Scientist: The target is a phage gp6-like head-tail connector protein from Neisseriaceae.

Target sequence: MKFITVEELKLWARIDEDGEPDSFFEALIEAASAVVLDHIGKPEHIGWDLKKPATMPKQVKQAVCLAAAALYADRENGNPLTPAVRAILMPLRSLPYA

Starting antibody Fv: VH: EVQLVQSGPELKKPGASVKVSCKASGYTFTSSLINWVRQAPGQGLEWMGWIYVGAPYATYADDFKGRFVFSLDTSVSTAYLQISSLKAEDTAVYYCERHTRSSNWGQGTLVTVSS VL: DIQVTQSPSSLSASVGDRVTITCITSTDIKKKLNWYQQKPGKVPKLLISGASTLQPGVPSRFSGSGSGTDFTLTISSLQPEDVATYYCLQDKSAPLTFGQGTKVEIK

The two are predicted to dock like this:
Amino acid sequence: MKFITVEELKLWARIDEDGEPDSFFEALIEAASAVVLDHIGKPEHIGWDLKKPATMPKQVKQAVCLAAAALYADRENGNPLTPAVRAILMPLRSLPYA
Amino acid sequence: EVQLVQSGPELKKPGASVKVSCKASGYTFTSSLINWVRQAPGQGLEWMGWIYVGAPYATYADDFKGRFVFSLDTSVSTAYLQISSLKAEDTAVYYCERHTRSSNWGQGTLVTVSS
Amino acid sequence: DIQVTQSPSSLSASVGDRVTITCITSTDIKKKLNWYQQKPGKVPKLLISGASTLQPGVPSRFSGSGSGTDFTLTISSLQPEDVATYYCLQDKSAPLTFGQGTKVEIK
Repeated sequence: MKFITVEELKLWARIDEDGEPDSFFEALIEAASAVVLDHIGKPEHIGWDLKKPATMPKQVKQAVCLAAAALYADRENGNPLTPAVRAILMPLRSLPYA
Repeated sequence: EVQLVQSGPELKKPGASVKVSCKASGYTFTSSLINWVRQAPGQGLEWMGWIYVGAPYATYADDFKGRFVFSLDTSVSTAYLQISSLKAEDTAVYYCERHTRSSNWGQGTLVTVSS
Repeated sequence: DIQVTQSPSSLSASVGDRVTITCITSTDIKKKLNWYQQKPGKVPKLLISGASTLQPGVPSRFSGSGSGTDFTLTISSLQPEDVATYYCLQDKSAPLTFGQGTKVEIK
């Protein structure tokens, strides 16, 4: 699943021509999207139907952009679940129980 | 110098498994996208899929979903292709390729599957 | 999935001839097309990325052009060492798709 486009990532992260093919950014976005979805847990609990893109919370797109940018900026030790990403996703995580 | 060094040729019987290694050097392994490409004897190049090393995350072409598994050992900067339940039609040269603007290819690994 | 049609499948030309190889894609891929050369018994080598960007060390007789769906690799003056099979690769989105190849020989 890819929750943002290569163009959106490049615009958001201010990536100019850097020598990497679009397929590299596609793979990066797939990885970041998977990490974000896994961290949220149960998208249905926040009204997000994965088959209906319009139901995706706007915060998910922002989180995926940040996560992908983190992987891009620190290619050796990049952690997609940065403090900023976790803060954005905290309200979206499925109801922790308890 | 960027190098991808693959394991040596394999001769296998149908039903066996094989694991091809691709050891990278000369660049930061965890920042790379590794393609796997197949070339059957006398045939063209066929994209099997890729693995993004940093996360990691693998994507497979439809024809390679199932018996083909990409994996990594980042401690030794090595990517792996594992093929289970080998068939005669799996006979081919298998390449790993660091997929960047500059592109770097391994030397290929011939896997031969025959009775 | 993006289909790639490469033509011709083979060609034979004289040293010094201008050689043109074409790839046509089923959808607009902008300039996300690479050209590879595979000499007999050798591994593939990237010649051109992004439809037109020549890789370091590749002779200037090689050039690439095109955008959208129609792409061309040109060898301005064929040399004996250019005997190879040439492949294009659409690099817009997975699944990545190679052309079937063009085998270039000397008459």

All structures and binding effects here are computed predictions, and none is an experimental measurement.

Scientist: With each chain numbered sequentially, what does heavy R101G do? That CDR-H3 arginine forms a salt bridge with target E17 and a hydrogen bond to the backbone of G19.

Colleague: Predicted affinity is essentially unchanged, so the starting design remains the baseline. Glycine gives up the salt bridge but hydrogen-bonds through its backbone to target G19 and E20. The charge seems dispensable beside this loop.

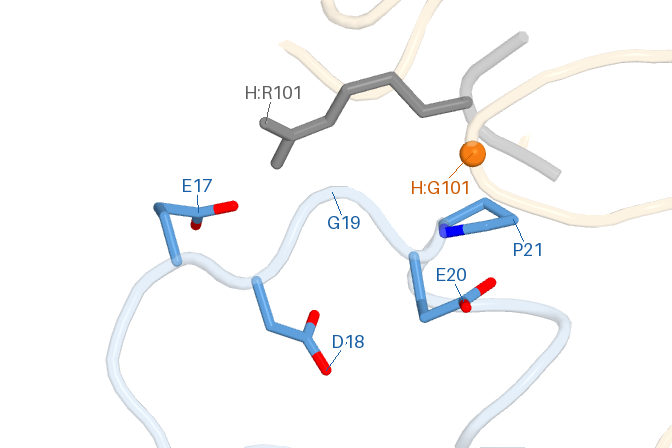
Heavy R101G beside target residues E17 to P21, with the old side chain in gray, the new in orange and the target in blue. Only one of the repeated predictions is pictured each time, with dashes for its possible hydrogen bonds; the text goes by what most predictions agree on, which may be fewer bonds.

Scientist: And light A94S, in CDR-L3? The alanine's backbone hydrogen-bonds to target E26.

Colleague: Predicted affinity increases, and this becomes the baseline. Serine keeps the backbone bond and adds one from its hydroxyl to E26, a plausible source of the gain. Heavy Y52 also picks up target A27.

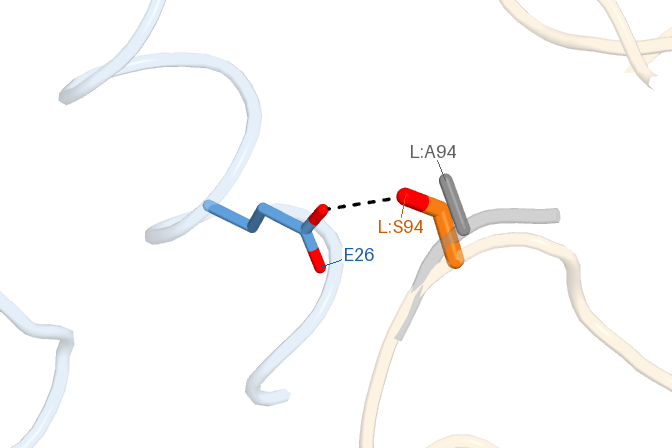
Light A94S with target E26.

Scientist: What about light K30Q+K92P? K30 only grazes target E7, while K92 forms salt bridges with E7 and D22.

Colleague: The pair is predicted to be harmful and is dropped. The variant has no reliable modelled placement. Losing positive charge near these acids could matter, as could proline constraining CDR-L3, but the edits cannot be separated.

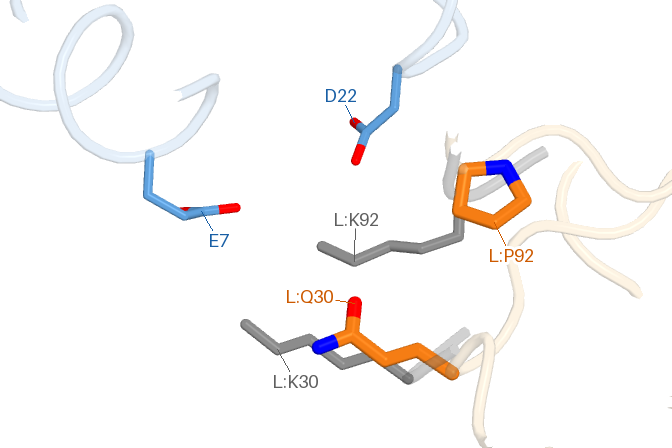
Light K30Q+K92P with target E7 and D22.

Scientist: Heavy A55, in CDR-H2, makes only faint contact with target A31. How does A55V fare?

Colleague: It is predicted to boost binding and joins the baseline. Valine rests against target A31 and L71, and heavy T59 gains contact with target E30. The branched side chain probably fills out a hydrophobic patch that alanine hardly reaches.

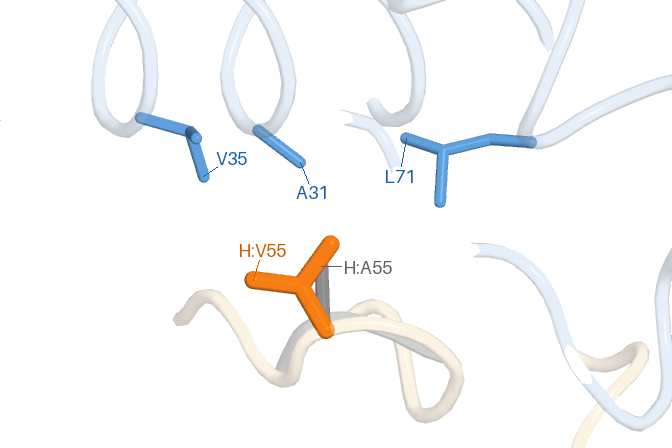
Heavy A55V with target A31, V35 and L71.

Scientist: Heavy H99, in CDR-H3, hydrogen-bonds to target S23. What happens with H99Y?

Colleague: Predicted affinity decreases sharply, with no dependable arrangement of the complex, so histidine stays. Tyrosine can hydrogen-bond too, but its longer side chain may not fit where the compact imidazole meets S23.

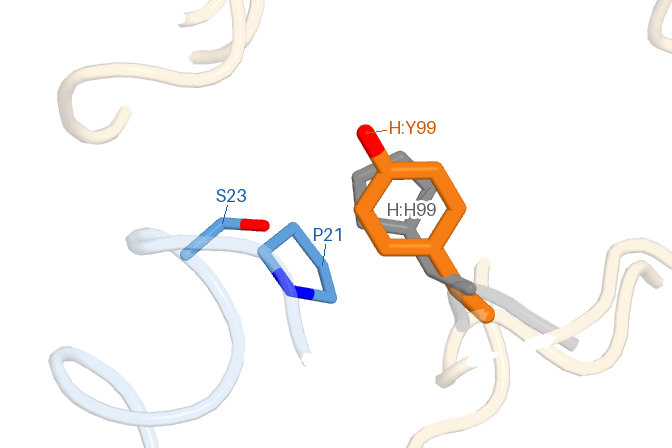
Heavy H99Y with target P21 and S23.

Scientist: How about heavy T28P+R101K? T28, in CDR-H1, lies against target E76, and in this baseline R101 lies against G19.

Colleague: Together they are predicted to be harmless, but they offer no gain and are not kept. Proline still meets E76 and lysine still meets G19, which may explain why so little changes.

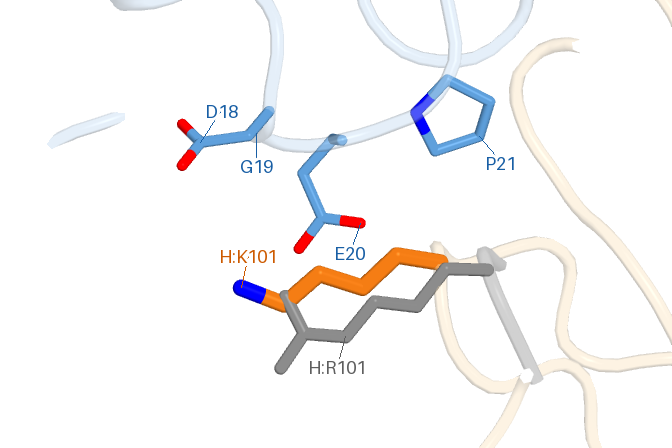
Heavy R101K, from T28P+R101K, with target residues D18 to P21.

Scientist: Heavy G54, in CDR-H2, has no consistent contact with the target. What does G54Q bring?

Colleague: The edit is predicted to be advantageous and enters the baseline. Glutamine hydrogen-bonds to the backbone of target L71 and D74 and leans on L71 and R75. Its amide seems well suited to exposed backbone where a helix gives way to a loop, apparently outweighing a lost hydrogen bond from heavy W50 to target E30.

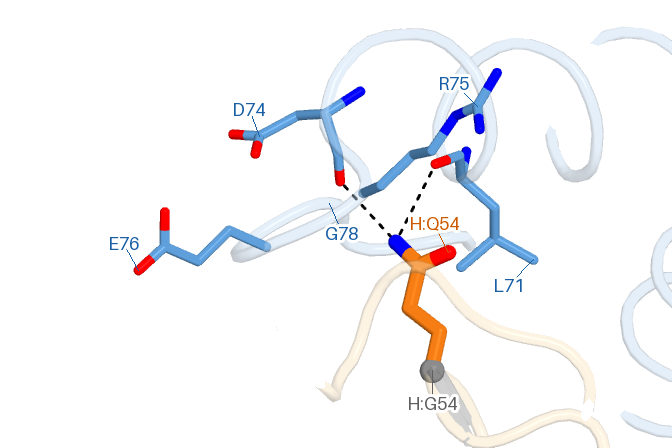
Heavy G54Q with target L71, D74, R75, E76 and G78.

Scientist: And heavy Y57H+R101M? Y57, in CDR-H2, lies along target E30, A31 and A34, while R101 touches G19.

Colleague: Predicted affinity increases, so both edits carry forward. Histidine keeps E30 and A31 but lets go of A34, and methionine covers G19 and E20. A flexible, uncharged chain may settle well along that loop, though neither edit can take the credit alone.

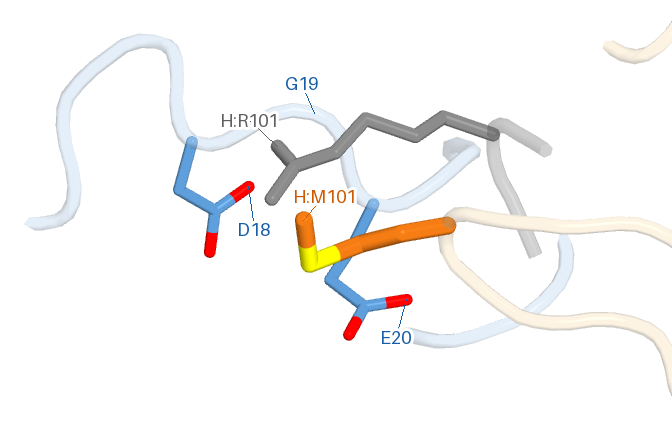
Heavy R101M, from Y57H+R101M, with target D18, G19 and E20.

Scientist: Heavy S31, in CDR-H1, sits against target R75. What comes of S31G?

Colleague: It is predicted to be tolerated without benefit, and serine stays. Glycine merely brushes target F24 and R75. Meanwhile heavy Q54 gains a hydrogen bond to the backbone of target G78 and heavy V55 reaches target V35, perhaps offsetting the loss.

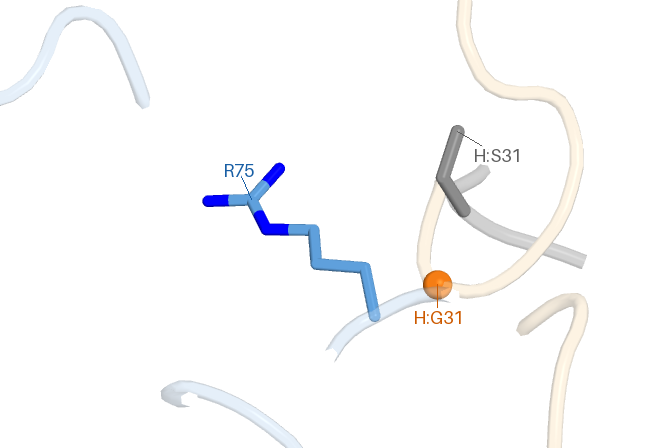
Heavy S31G with target R75.

Scientist: What about heavy W50E? The tryptophan covers target S23, E26 and A27, and in this baseline it hydrogen-bonds to E30.

Colleague: That is predicted to be severely damaging, and the baseline stands. No trustworthy bound structure emerges. The edit removes a broad ring from the helix surface and puts negative charge near E26 and E30, so lost packing and repulsion are both likely causes.

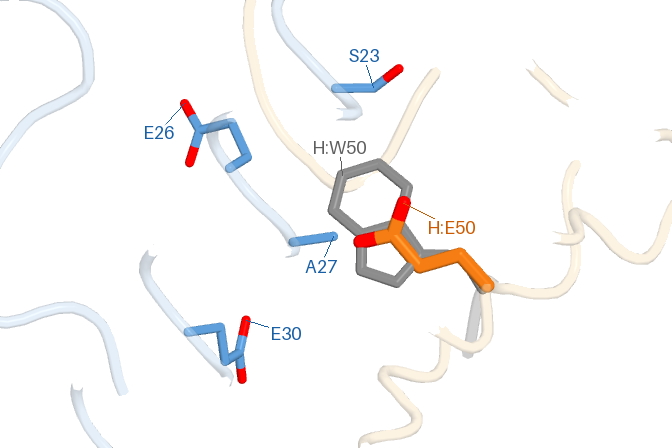
Heavy W50E with target S23, E26, A27 and E30.

Scientist: Consider heavy Y52G + light S94G. Y52, in CDR-H2, nestles among target F24, A27, L28 and A31, while S94 bonds to E26 through backbone and hydroxyl.

Colleague: The combination is predicted to diminish binding greatly and is set aside. Heavy G52 has no lasting contact, and light G94 keeps only the backbone bond. Heavy L33 also loses target F24, and heavy H57 loses E30 and A31, despite small gains elsewhere. I suspect the vacated hydrophobic patch, although this variant cannot apportion blame.

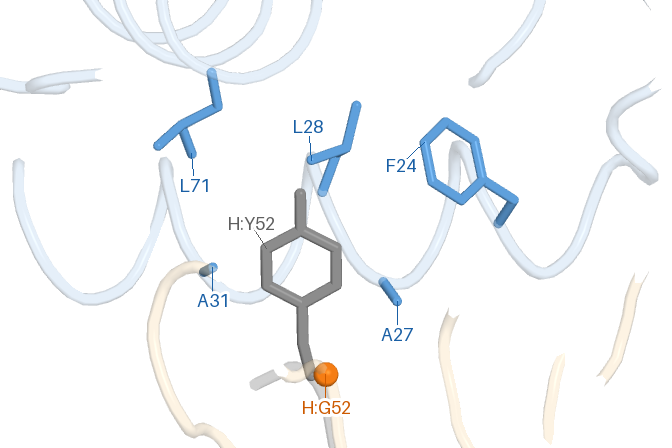
Heavy Y52G, paired with light S94G, beside target F24, A27, L28, A31 and L71.

Scientist: And heavy L33M + light S94G? L33, in CDR-H1, contacts target F24 and A27, and S94 has those same bonds to E26.

Colleague: This pairing is predicted to be helpful and becomes the baseline. Methionine lies against S23 and F24, glycine retains the backbone bond to E26, and heavy S31 gains a backbone hydrogen bond to target R75. Methionine's flexibility may improve the fit, but its contribution is not isolated. The serine hydroxyl is evidently not essential here, which points more toward Y52G in the previous variant.

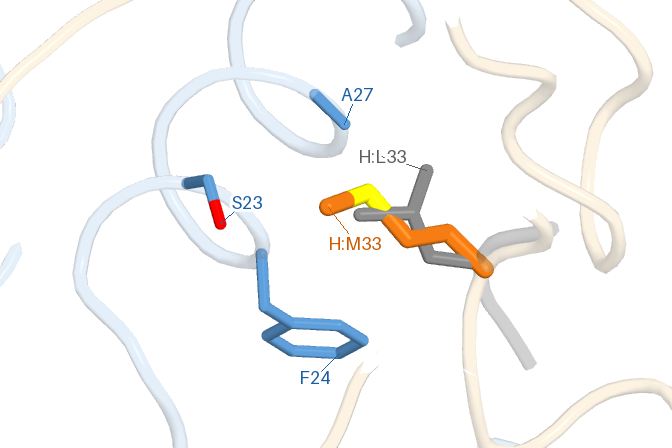
Heavy L33M, paired with light S94G, beside target S23, F24 and A27.

Scientist: What does heavy Y52G + light S93N do? Y52 still contacts target F24, A27, L28 and A31, and S93 only skims E26.

Colleague: Predicted affinity decreases steeply, the antibody finds no convincing position, and neither edit is kept. S93N could contribute, but both variants lacking the tyrosine fare much worse, suggesting that its ring anchors the interface.

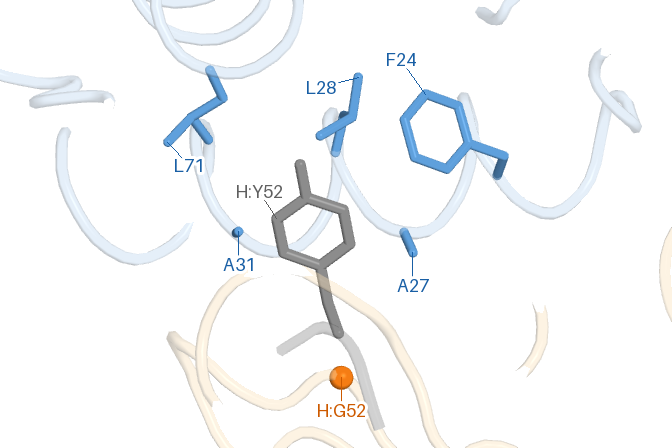
Heavy Y52G, paired with light S93N, beside target F24, A27, L28, A31 and L71.

Scientist: How about heavy Q54I + light D91L? Q54 bonds to the backbone of target L71 and D74, and D91, in CDR-L3, hydrogen-bonds to S23.

Colleague: They are predicted to be very harmful, so the baseline holds. Isoleucine shifts to target E76, N77 and G78, while leucine touches P21 and bonds to S23 only backbone to backbone. Heavy M101 also loses target E20 and P21. Both edits remove side-chain hydrogen bonds that nonpolar groups cannot supply, so either or both could be responsible.

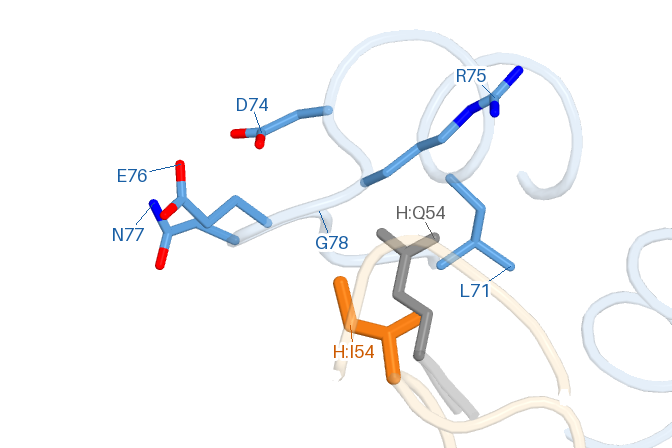
Heavy Q54I, paired with light D91L, beside target L71 and residues D74 to G78.

Scientist: Light G94 holds target E26 through its backbone. What is the effect of G94K?

Colleague: It is predicted to diminish binding, and glycine stays. Lysine keeps the backbone bond, lies across E26 and E30, and forms a salt bridge with E30, while light K32 gains one with target E17. However, heavy W50 loses its hydrogen bond to E30, heavy T59 loses packing there, and heavy M101 loses target E20. The long side chain may compete with the heavy chain for E30.

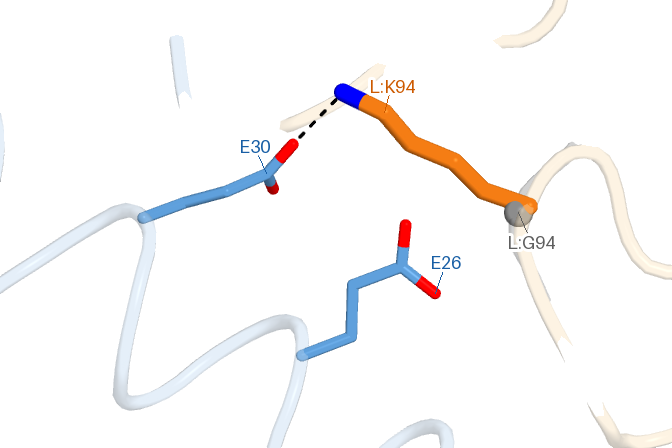
Light G94K with target E26 and E30.

Scientist: Which design comes out best overall?

Colleague: The one carrying heavy L33M+G54Q+A55V+Y57H+R101M and light A94G, reached by way of serine. Its predicted affinity is far higher than at the start, and its interface is modelled with confidence.

Final sequence: VH: EVQLVQSGPELKKPGASVKVSCKASGYTFTSSMINWVRQAPGQGLEWMGWIYVQVPHATYADDFKGRFVFSLDTSVSTAYLQISSLKAEDTAVYYCERHTMSSNWGQGTLVTVSS VL: DIQVTQSPSSLSASVGDRVTITCITSTDIKKKLNWYQQKPGKVPKLLISGASTLQPGVPSRFSGSGSGTDFTLTISSLQPEDVATYYCLQDKSGPLTFGQGTKVEIK

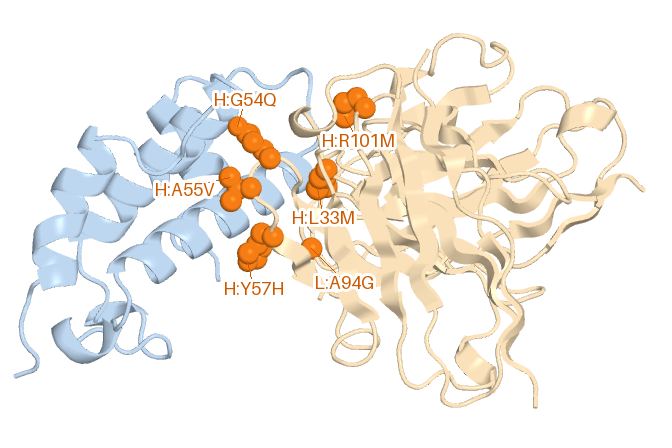
The whole final complex, with the target in pale blue, the antibody in pale orange and side chains that differ from the start as orange spheres.

Scientist: So what does this target want from a binder?

Colleague: The predictions favor aromatic rings at heavy W50 and Y52 over the target helix from S23 to A31, with hydrophobic heavy V55 reaching A31 and L71. They favor precise polar partners too: heavy Q54 for the backbone of target L71 and D74, and heavy H99, probably with light D91, for target S23. Light 94 does best small, with its backbone bonded to target E26. Methionine at heavy 33 and 101 and histidine at heavy 57 are supported only in combinations, while heavy 28, 31 and 101 appear forgiving.

The predictions argue against stripping out the aromatic rings, placing an acid at heavy 50, or putting tyrosine at heavy 99. They also disfavor replacing light K30 and K92 together, or making heavy 54 and light 91 both nonpolar. Even a new salt bridge, as with lysine at light 94, is worth avoiding if it displaces existing contacts.